# Editing a minibinder against a DUF1877 protein

The surface this binder covers combines an acidic helix bearing a tryptophan, several neighbouring strands, and both ends of the target's chain. The target is a DUF1877 domain-containing protein from Corynebacterium heidelbergense, and the binder has 68 residues.

Target sequence: MLVLNLYEIDEAMVEQLRSSEDPADLAWEVAEEGDGETTDFDKHWMDAKEIFADEPAVTRAFGVDPLDEDEQVFVFSPQEVAQLAEELAAVDVHKREAEPMERASGDTEEDDLVEAIEVVDGLTTFFHDAAASNSGVLLLYG

Starting binder: MSEMERVIREYLRRLRREVESSDNYSGLPQEAFEILRKIRERFGGEYSKKEIRKVFRKIYREELWLNQ

Backbone model:
Amino acid sequence: MLVLNLYEIDEAMVEQLRSSEDPADLAWEVAEEGDGETTDFDKHWMDAKEIFADEPAVTRAFGVDPLDEDEQVFVFSPQEVAQLAEELAAVDVHKREAEPMERASGDTEEDDLVEAIEVVDGLTTFFHDAAASNSGVLLLYG
Amino acid sequence: MSEMERVIREYLRRLRREVESSDNYSGLPQEAFEILRKIRERFGGEYSKKEIRKVFRKIYREELWLNQ
């Protein structure tokens, strides 16, 4: 099972993670010992990633270039955070609420769409706040 | 090391059962870090912080990541 975790970090930590011989261990140290802002997303992040796969900003917010072999650790510099926050703000997540979705066996569950939108809204808010702090972001699946 | 591994695994299996029985994964990172703190208190005299974290991460992956 995977929980998606985000941590606000400074640029020095972004650089440390990118140059680390063991970025997964350093990321866990940040998660354990860091005092920056943090949020997490339950199982619904996977639905959000699938439903919004056609939105490049959302796809990038879930991580593109992993730092580790297990593809669990991603980082964003303050510059990347600022760019992504702007692009996420332009995504119209509520346009999809007018359209029912089928996910399996013919049953349509509006709750999956609602939860996915909440994840994207949460990502957007976190990146916006990190951009306002001129901070980077650590993204950790774990 | 094997006693520390056994203790870590026992704690994480209990956590997994609690999460699965409630179907609630919110707060899982915080509960996992509470366990890690207890492990550090008990085994910190024998192992470095980094050694403990690596063993903890390995077992966390085995119990909570791979057992979906």
């Amino acid at each position: 099972m995977l929980v998606l975790n985000l941590y606000e970090i400074d640029e020095a930590m972004v650089e440390q993670l990118r140059s680390s011989e063991d970025p997964a261990d350093l990321a866990w140290e940040v998660a354990e010992e860091g005092d920056g802002e943090t949020t997490d997303f339950d199982k619904h992040w996977m639905d959000a990633k699938e439903i919004f796969a056609d939105e490049p900003a959302v796809t990038r917010a879930f991580g593109v270039d992993p730092l580790d072999e297990d593809e669990q650790v991603f980082v964003f510099s303050p510059q990347e955070v600022a760019q992504l926050a702007e692009e996420l703000a332009a995504v119209d997540v509520h346009k999809r609420e007018a359209e029912p979705m089928e996910r399996a066996s013919g049953d349509t569950e509006e709750d999956d769409l609602v939860e996915a939108i909440e994840v994207v809204d949460g990502l957007t808010t976190f990146f916006h706040d990190a951009a306002a702090s001129n901070s980077g972001v650590l993204l950790l699946y774990g | 090391m094997s006693e520390m591994e056994r203790v870590i695994r026992e704690y994480l299996r209990r956590l997994r059962r609690e999460v699965e029985s409630s179907d609630n994964y919110s707060g899982l990172p915080q509960e996992a870090f509470e366990i890690l703190r207890k492990i550090r208190e008990r085994f910190g005299g024998e192992y470095s912080k980094k050694e403990i974290r690596k063993v903890f991460r390995k077992i966390y992956r085995e119990e909570l990541w791979l057992n979906q």

Every structure and outcome here comes from computation, not from measured binding.

At the start, the binder's second and third helices surround target Trp28, while its arginines and lysines pair with nearby acidic residues. Each step edits the reference, meaning the leading design at that point, and is compared with it.

## Step 1: F33H/Q68K

With F33H/Q68K, predicted binding is reduced. Binder Phe33 had rested against target Trp28, Ala31 and Glu32, and the terminal Gln68 against target Met1. The variant cannot be placed reliably. A smaller, more polar ring may suit Trp28 poorly, but either edit could be responsible.

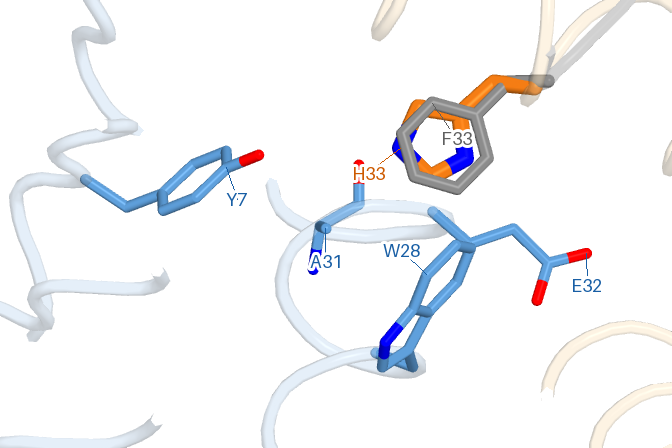
F33H near target Trp28, Ala31 and Glu32, with the old side chain gray, the new one orange and the target's residues blue. Only one of the repeated predictions is pictured each time, with dashes for its possible hydrogen bonds; the text goes by what most predictions agree on, which may be fewer bonds.

## Step 2: L28F/R40P

L28F/R40P is expected to reduce affinity. Binder residue 28 shifts from target Val3 to Met1, and Pro40 gives up arginine's salt bridge to target Glu32. Salt bridges to target Lys43 and Glu33 also disappear, although binder Arg37 now reaches Glu32. Proline may disturb the second helix, since it cannot donate a backbone hydrogen bond.

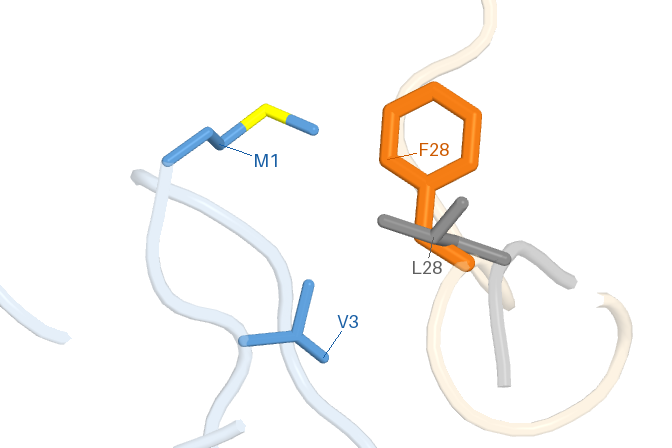
L28F with target Met1 and Val3.

## Step 3: F33L/L64F

Predicted binding falls with F33L/L64F. Binder Leu33 meets the same target residues as phenylalanine did, and residue 64 only grazes target Met1 before and after. The contacts leave the decline unexplained, though a flat ring may fit better beside Trp28.

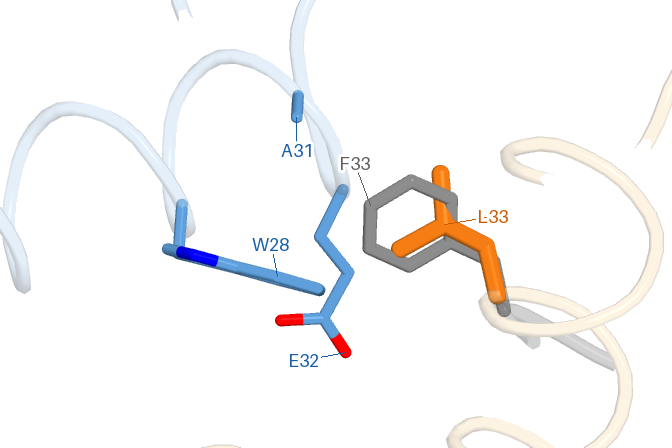
F33L beside target Trp28, Ala31 and Glu32.

## Step 4: Y60L

Y60L reduces predicted binding. In the third helix, binder Tyr60 had lain against target Trp28 and hydrogen-bonded to the backbone of the terminal Gly142. Leucine has neither ring nor hydroxyl, which plausibly explains why no dependable bound structure emerges.

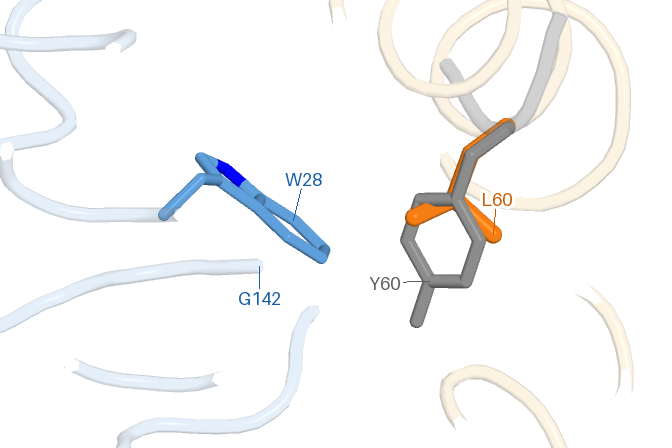
Y60L near target Trp28 and Gly142.

## Step 5: R53N/R61L

After R53N/R61L, predicted binding is essentially unchanged. Binder Arg53 had formed salt bridges with target Asp25, Glu29 and Glu32, whereas asparagine merely brushes Asp25. Leu61 exchanges a salt bridge with target Asp70 for contact with Gln72. A new bridge from binder Arg37 to Glu32 may compensate, or these exposed charge pairs may contribute little. The reference stays.

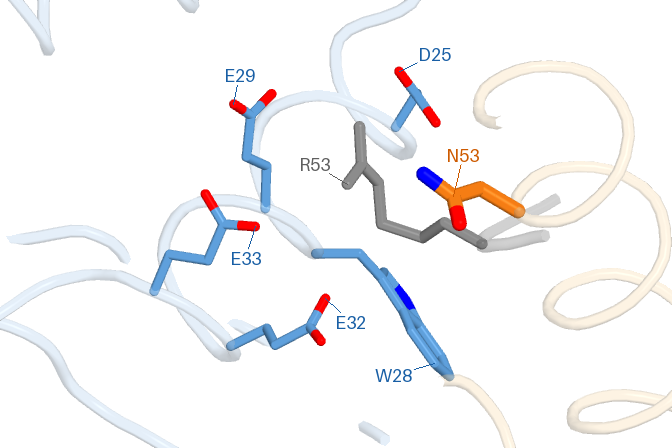
R53N with target Asp25, Trp28, Glu29 and Glu32.

## Step 6: P29L/L64K

P29L/L64K is expected to enhance affinity greatly, and becomes the reference. In the second helix, binder Pro29 had touched target Val3, while leucine reaches Asn5 and Trp28. Binder loop residues 25 to 27 also gain hydrogen bonds to target Asp40 and Asp42.

Lys64 makes no lasting contact where leucine had grazed target Met1. Leu29 therefore looks the likelier cause, perhaps filling space and letting the loop settle, but the edits are not separated here.

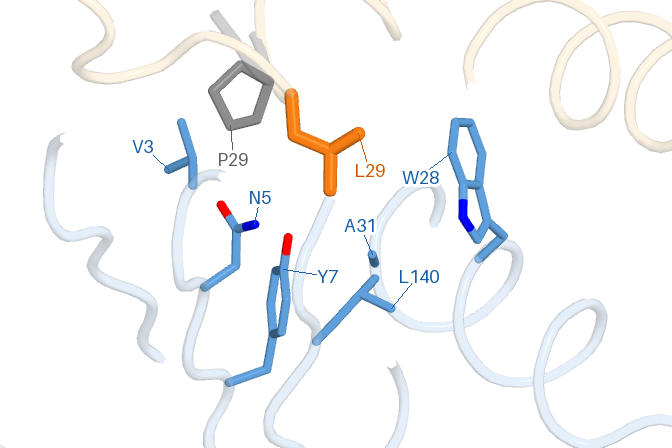
P29L among target Val3, Asn5, Trp28 and Leu140.

## Step 7: F56Y

Predicted binding is reduced by F56Y. Both rings at binder position 56 lie against target Trp28, so the contacts offer no explanation. Possibly the added hydroxyl is buried without a partner.

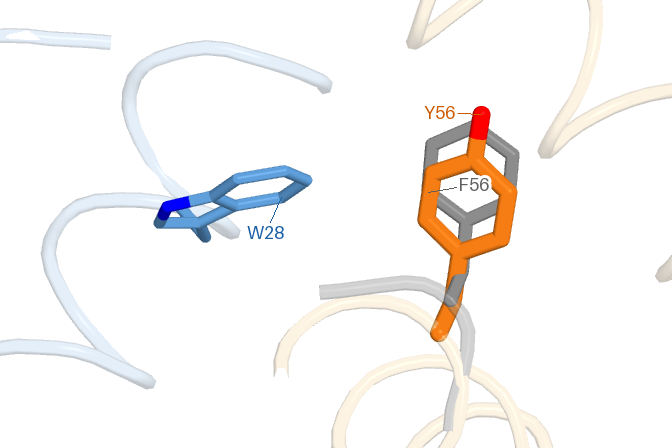
F56Y beside target Trp28.

## Step 8: L28F/R57W

L28F/R57W sharply reduces predicted binding. Binder Leu28 had touched target Val3, while Arg57 paired with target Asp22 and lay along Ala24, Asp25 and Trp28. The variant's placement is uncertain. Tryptophan removes a well-suited positive charge and adds bulk, but L28F, now in a second unfavorable pair, may share the blame.

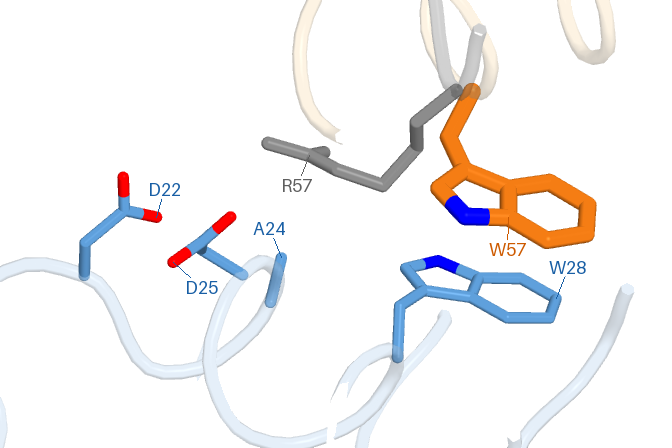
R57W near target Asp22, Ala24, Asp25 and Trp28.

## Step 9: Q30L

Q30L leaves predicted binding about the same and is not kept. Binder Gln30 only skims target Tyr7 and Asp40, and leucine finds no consistent partner. The hydrogen bond from binder Ser26 to Asp40 disappears at little apparent cost.

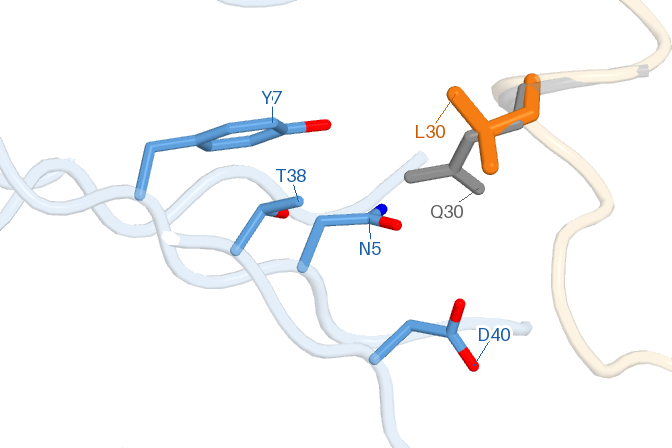
Q30L near target Tyr7 and Asp40.

## Step 10: L28H/L66I

Predicted binding holds level with L28H/L66I, so the reference stands. Binder His28 preserves the contact with target Val3, while Ile66 loses leucine's contact with Met1. Other contacts come and go. Position 28 apparently tolerates a small polar ring.

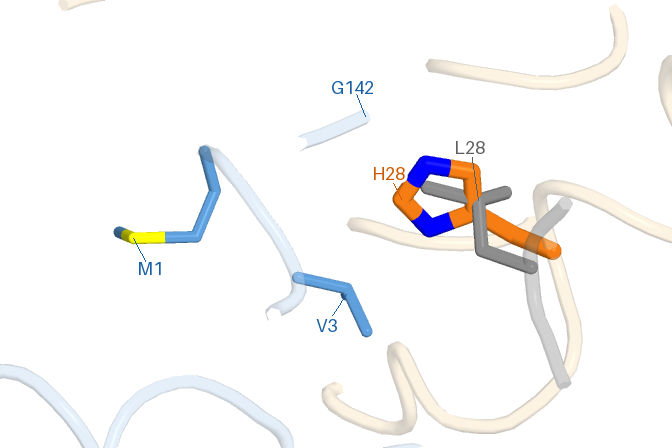
L28H with target Met1 and Val3.

## Step 11: Y25F/R57E

Y25F/R57E is expected to reduce affinity substantially. Binder Phe25 loses the backbone hydrogen bond to target Asp42, though it touches Leu2, Asp42 and Lys43. Glu57 still meets target Trp28, but gives up the Asp22 salt bridge and puts negative charge beside Asp25. Repulsion is a likely contributor, although Y25F changes alongside it.

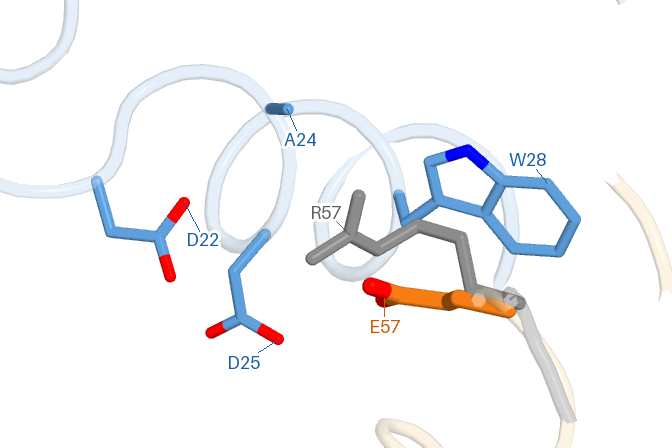
R57E near target Asp22, Asp25 and Trp28.

## Step 12: Q30E/R61I

With Q30E/R61I, predicted binding is unchanged, and neither edit is kept. Binder residue 30 stays marginal, near target Tyr7. Ile61 loses arginine's salt bridge to target Asp70 and hydrogen bond to Gln72, retaining only slight contact with Gln72. As in step 5, Arg61 looks replaceable.

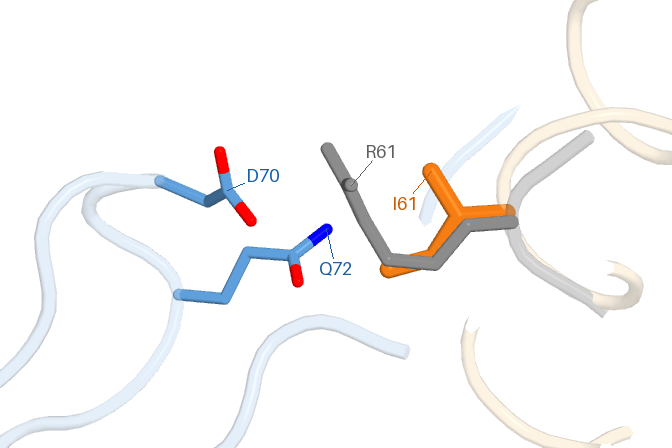
R61I with target Asp70 and Gln72.

## Step 13: Y25I/K50E

Y25I/K50E makes no clear difference to predicted binding and is set aside. Binder Ile25 touches target Val3, Asp42 and Lys43 without the backbone hydrogen bond. Glu50 brings negative charge near target Asp25, which lysine had scarcely reached. Similar changes proved costly in step 11, suggesting that position 57, closer to Trp28, is more sensitive than position 50.

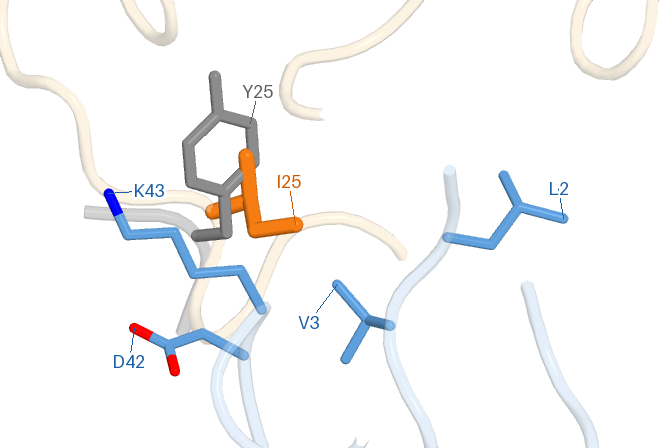
Y25I among target Val3, Asp42 and Lys43.

## Step 14: L36I

Predicted binding is improved by L36I, which is carried forward. In the second helix, binder Leu36 had only brushed target Glu32, whereas isoleucine reaches Trp28. Binder Arg37 also gains a salt bridge to Glu32. Isoleucine's branching close to the backbone may give a better fit beside the tryptophan.

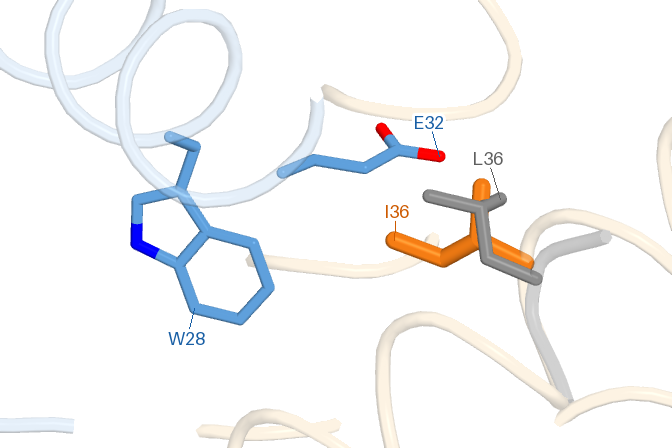
L36I near target Trp28 and Glu32.

## Step 15: R61Y/K64F

R61Y/K64F is expected to enhance affinity, and both edits join the reference. Binder Tyr61 trades the Asp70 salt bridge for contacts with target Leu2, Trp28, Gln72 and Gly142. It hydrogen-bonds to Trp28, Gln72 and the backbone of Tyr141. Phe64 forms a backbone-to-backbone hydrogen bond with target Met1, where lysine had just grazed Leu2.

A ring with a polar tip seems to suit this mixed site in a way that leucine and isoleucine did not, though the two edits share the credit. Binder Ile36 loses its Trp28 contact, so its role is uncertain.

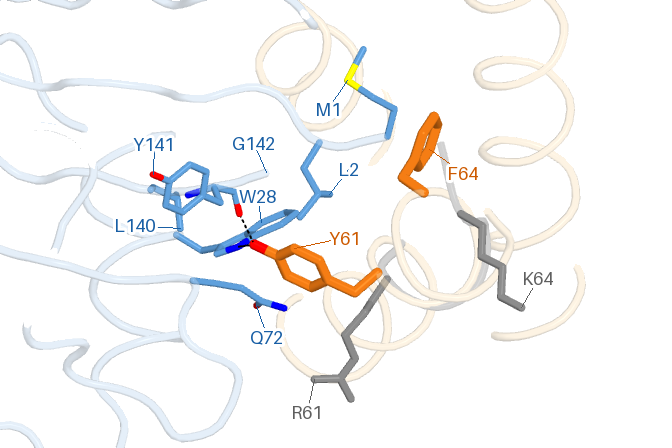
R61Y and K64F with target Met1, Leu2, Trp28, Gln72 and Tyr141.

## Step 16: L29A

L29A lowers predicted binding. Binder Leu29 had nestled against target Asn5, Trp28 and Leu140, while alanine makes only faint contact with Asn5 and Tyr7. This single edit supports the idea that the site needs a larger side chain to fill it.

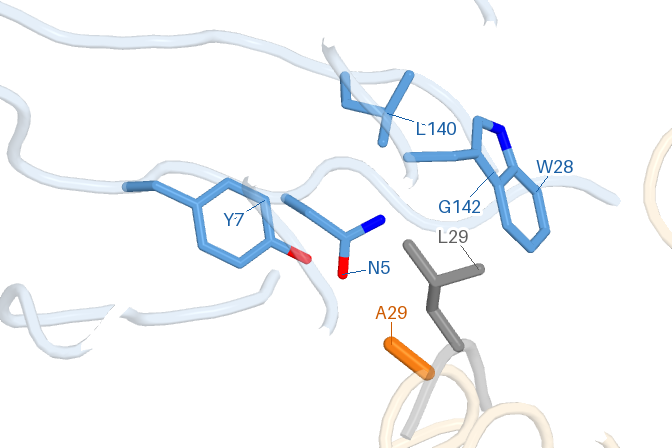
L29A among target Asn5, Tyr7, Trp28 and Leu140.

## The resulting design

The best design is the reference from step 15, carrying P29L/L36I/R61Y/L64F relative to the start. Its predicted binding is greatly improved, and its interface is modelled with confidence.

Final binder: MSEMERVIREYLRRLRREVESSDNYSGLLQEAFEIIRKIRERFGGEYSKKEIRKVFRKIYYEEFWLNQ

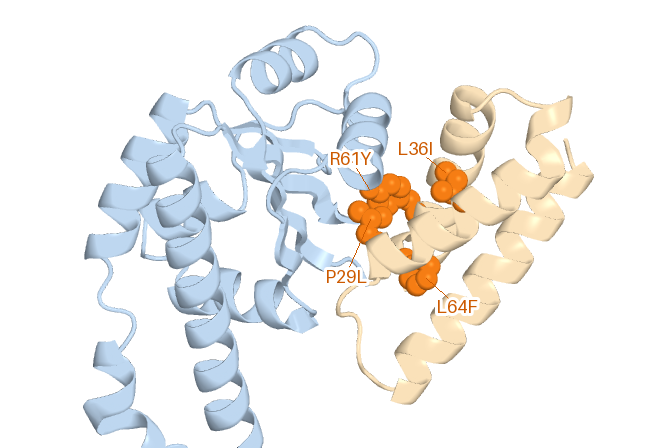
The whole final complex, with the target pale blue, the binder pale orange and the side chains that differ from the start as orange spheres.

## What this target wants

The predictions favor surrounding target Trp28 with closely fitting side chains. Single edits support leucine at binder position 29, phenylalanine at 56 and tyrosine at 60, as well as isoleucine at 36, whose contact is less consistent. Paired edits point to phenylalanine at 33 and to Tyr61 with Phe64, which engage the target's chain ends.

Along the acidic helix, the predictions favor keeping Arg57 near target Asp22 and Asp25. Binder positions 30, 50, 53 and 66 appear more forgiving.

Avoid shrinking Leu29, replacing Tyr60 with leucine or adding a hydroxyl to Phe56. Glutamate or tryptophan at 57, phenylalanine at 28 and proline at 40 also look unfavorable, though each appears only alongside another edit.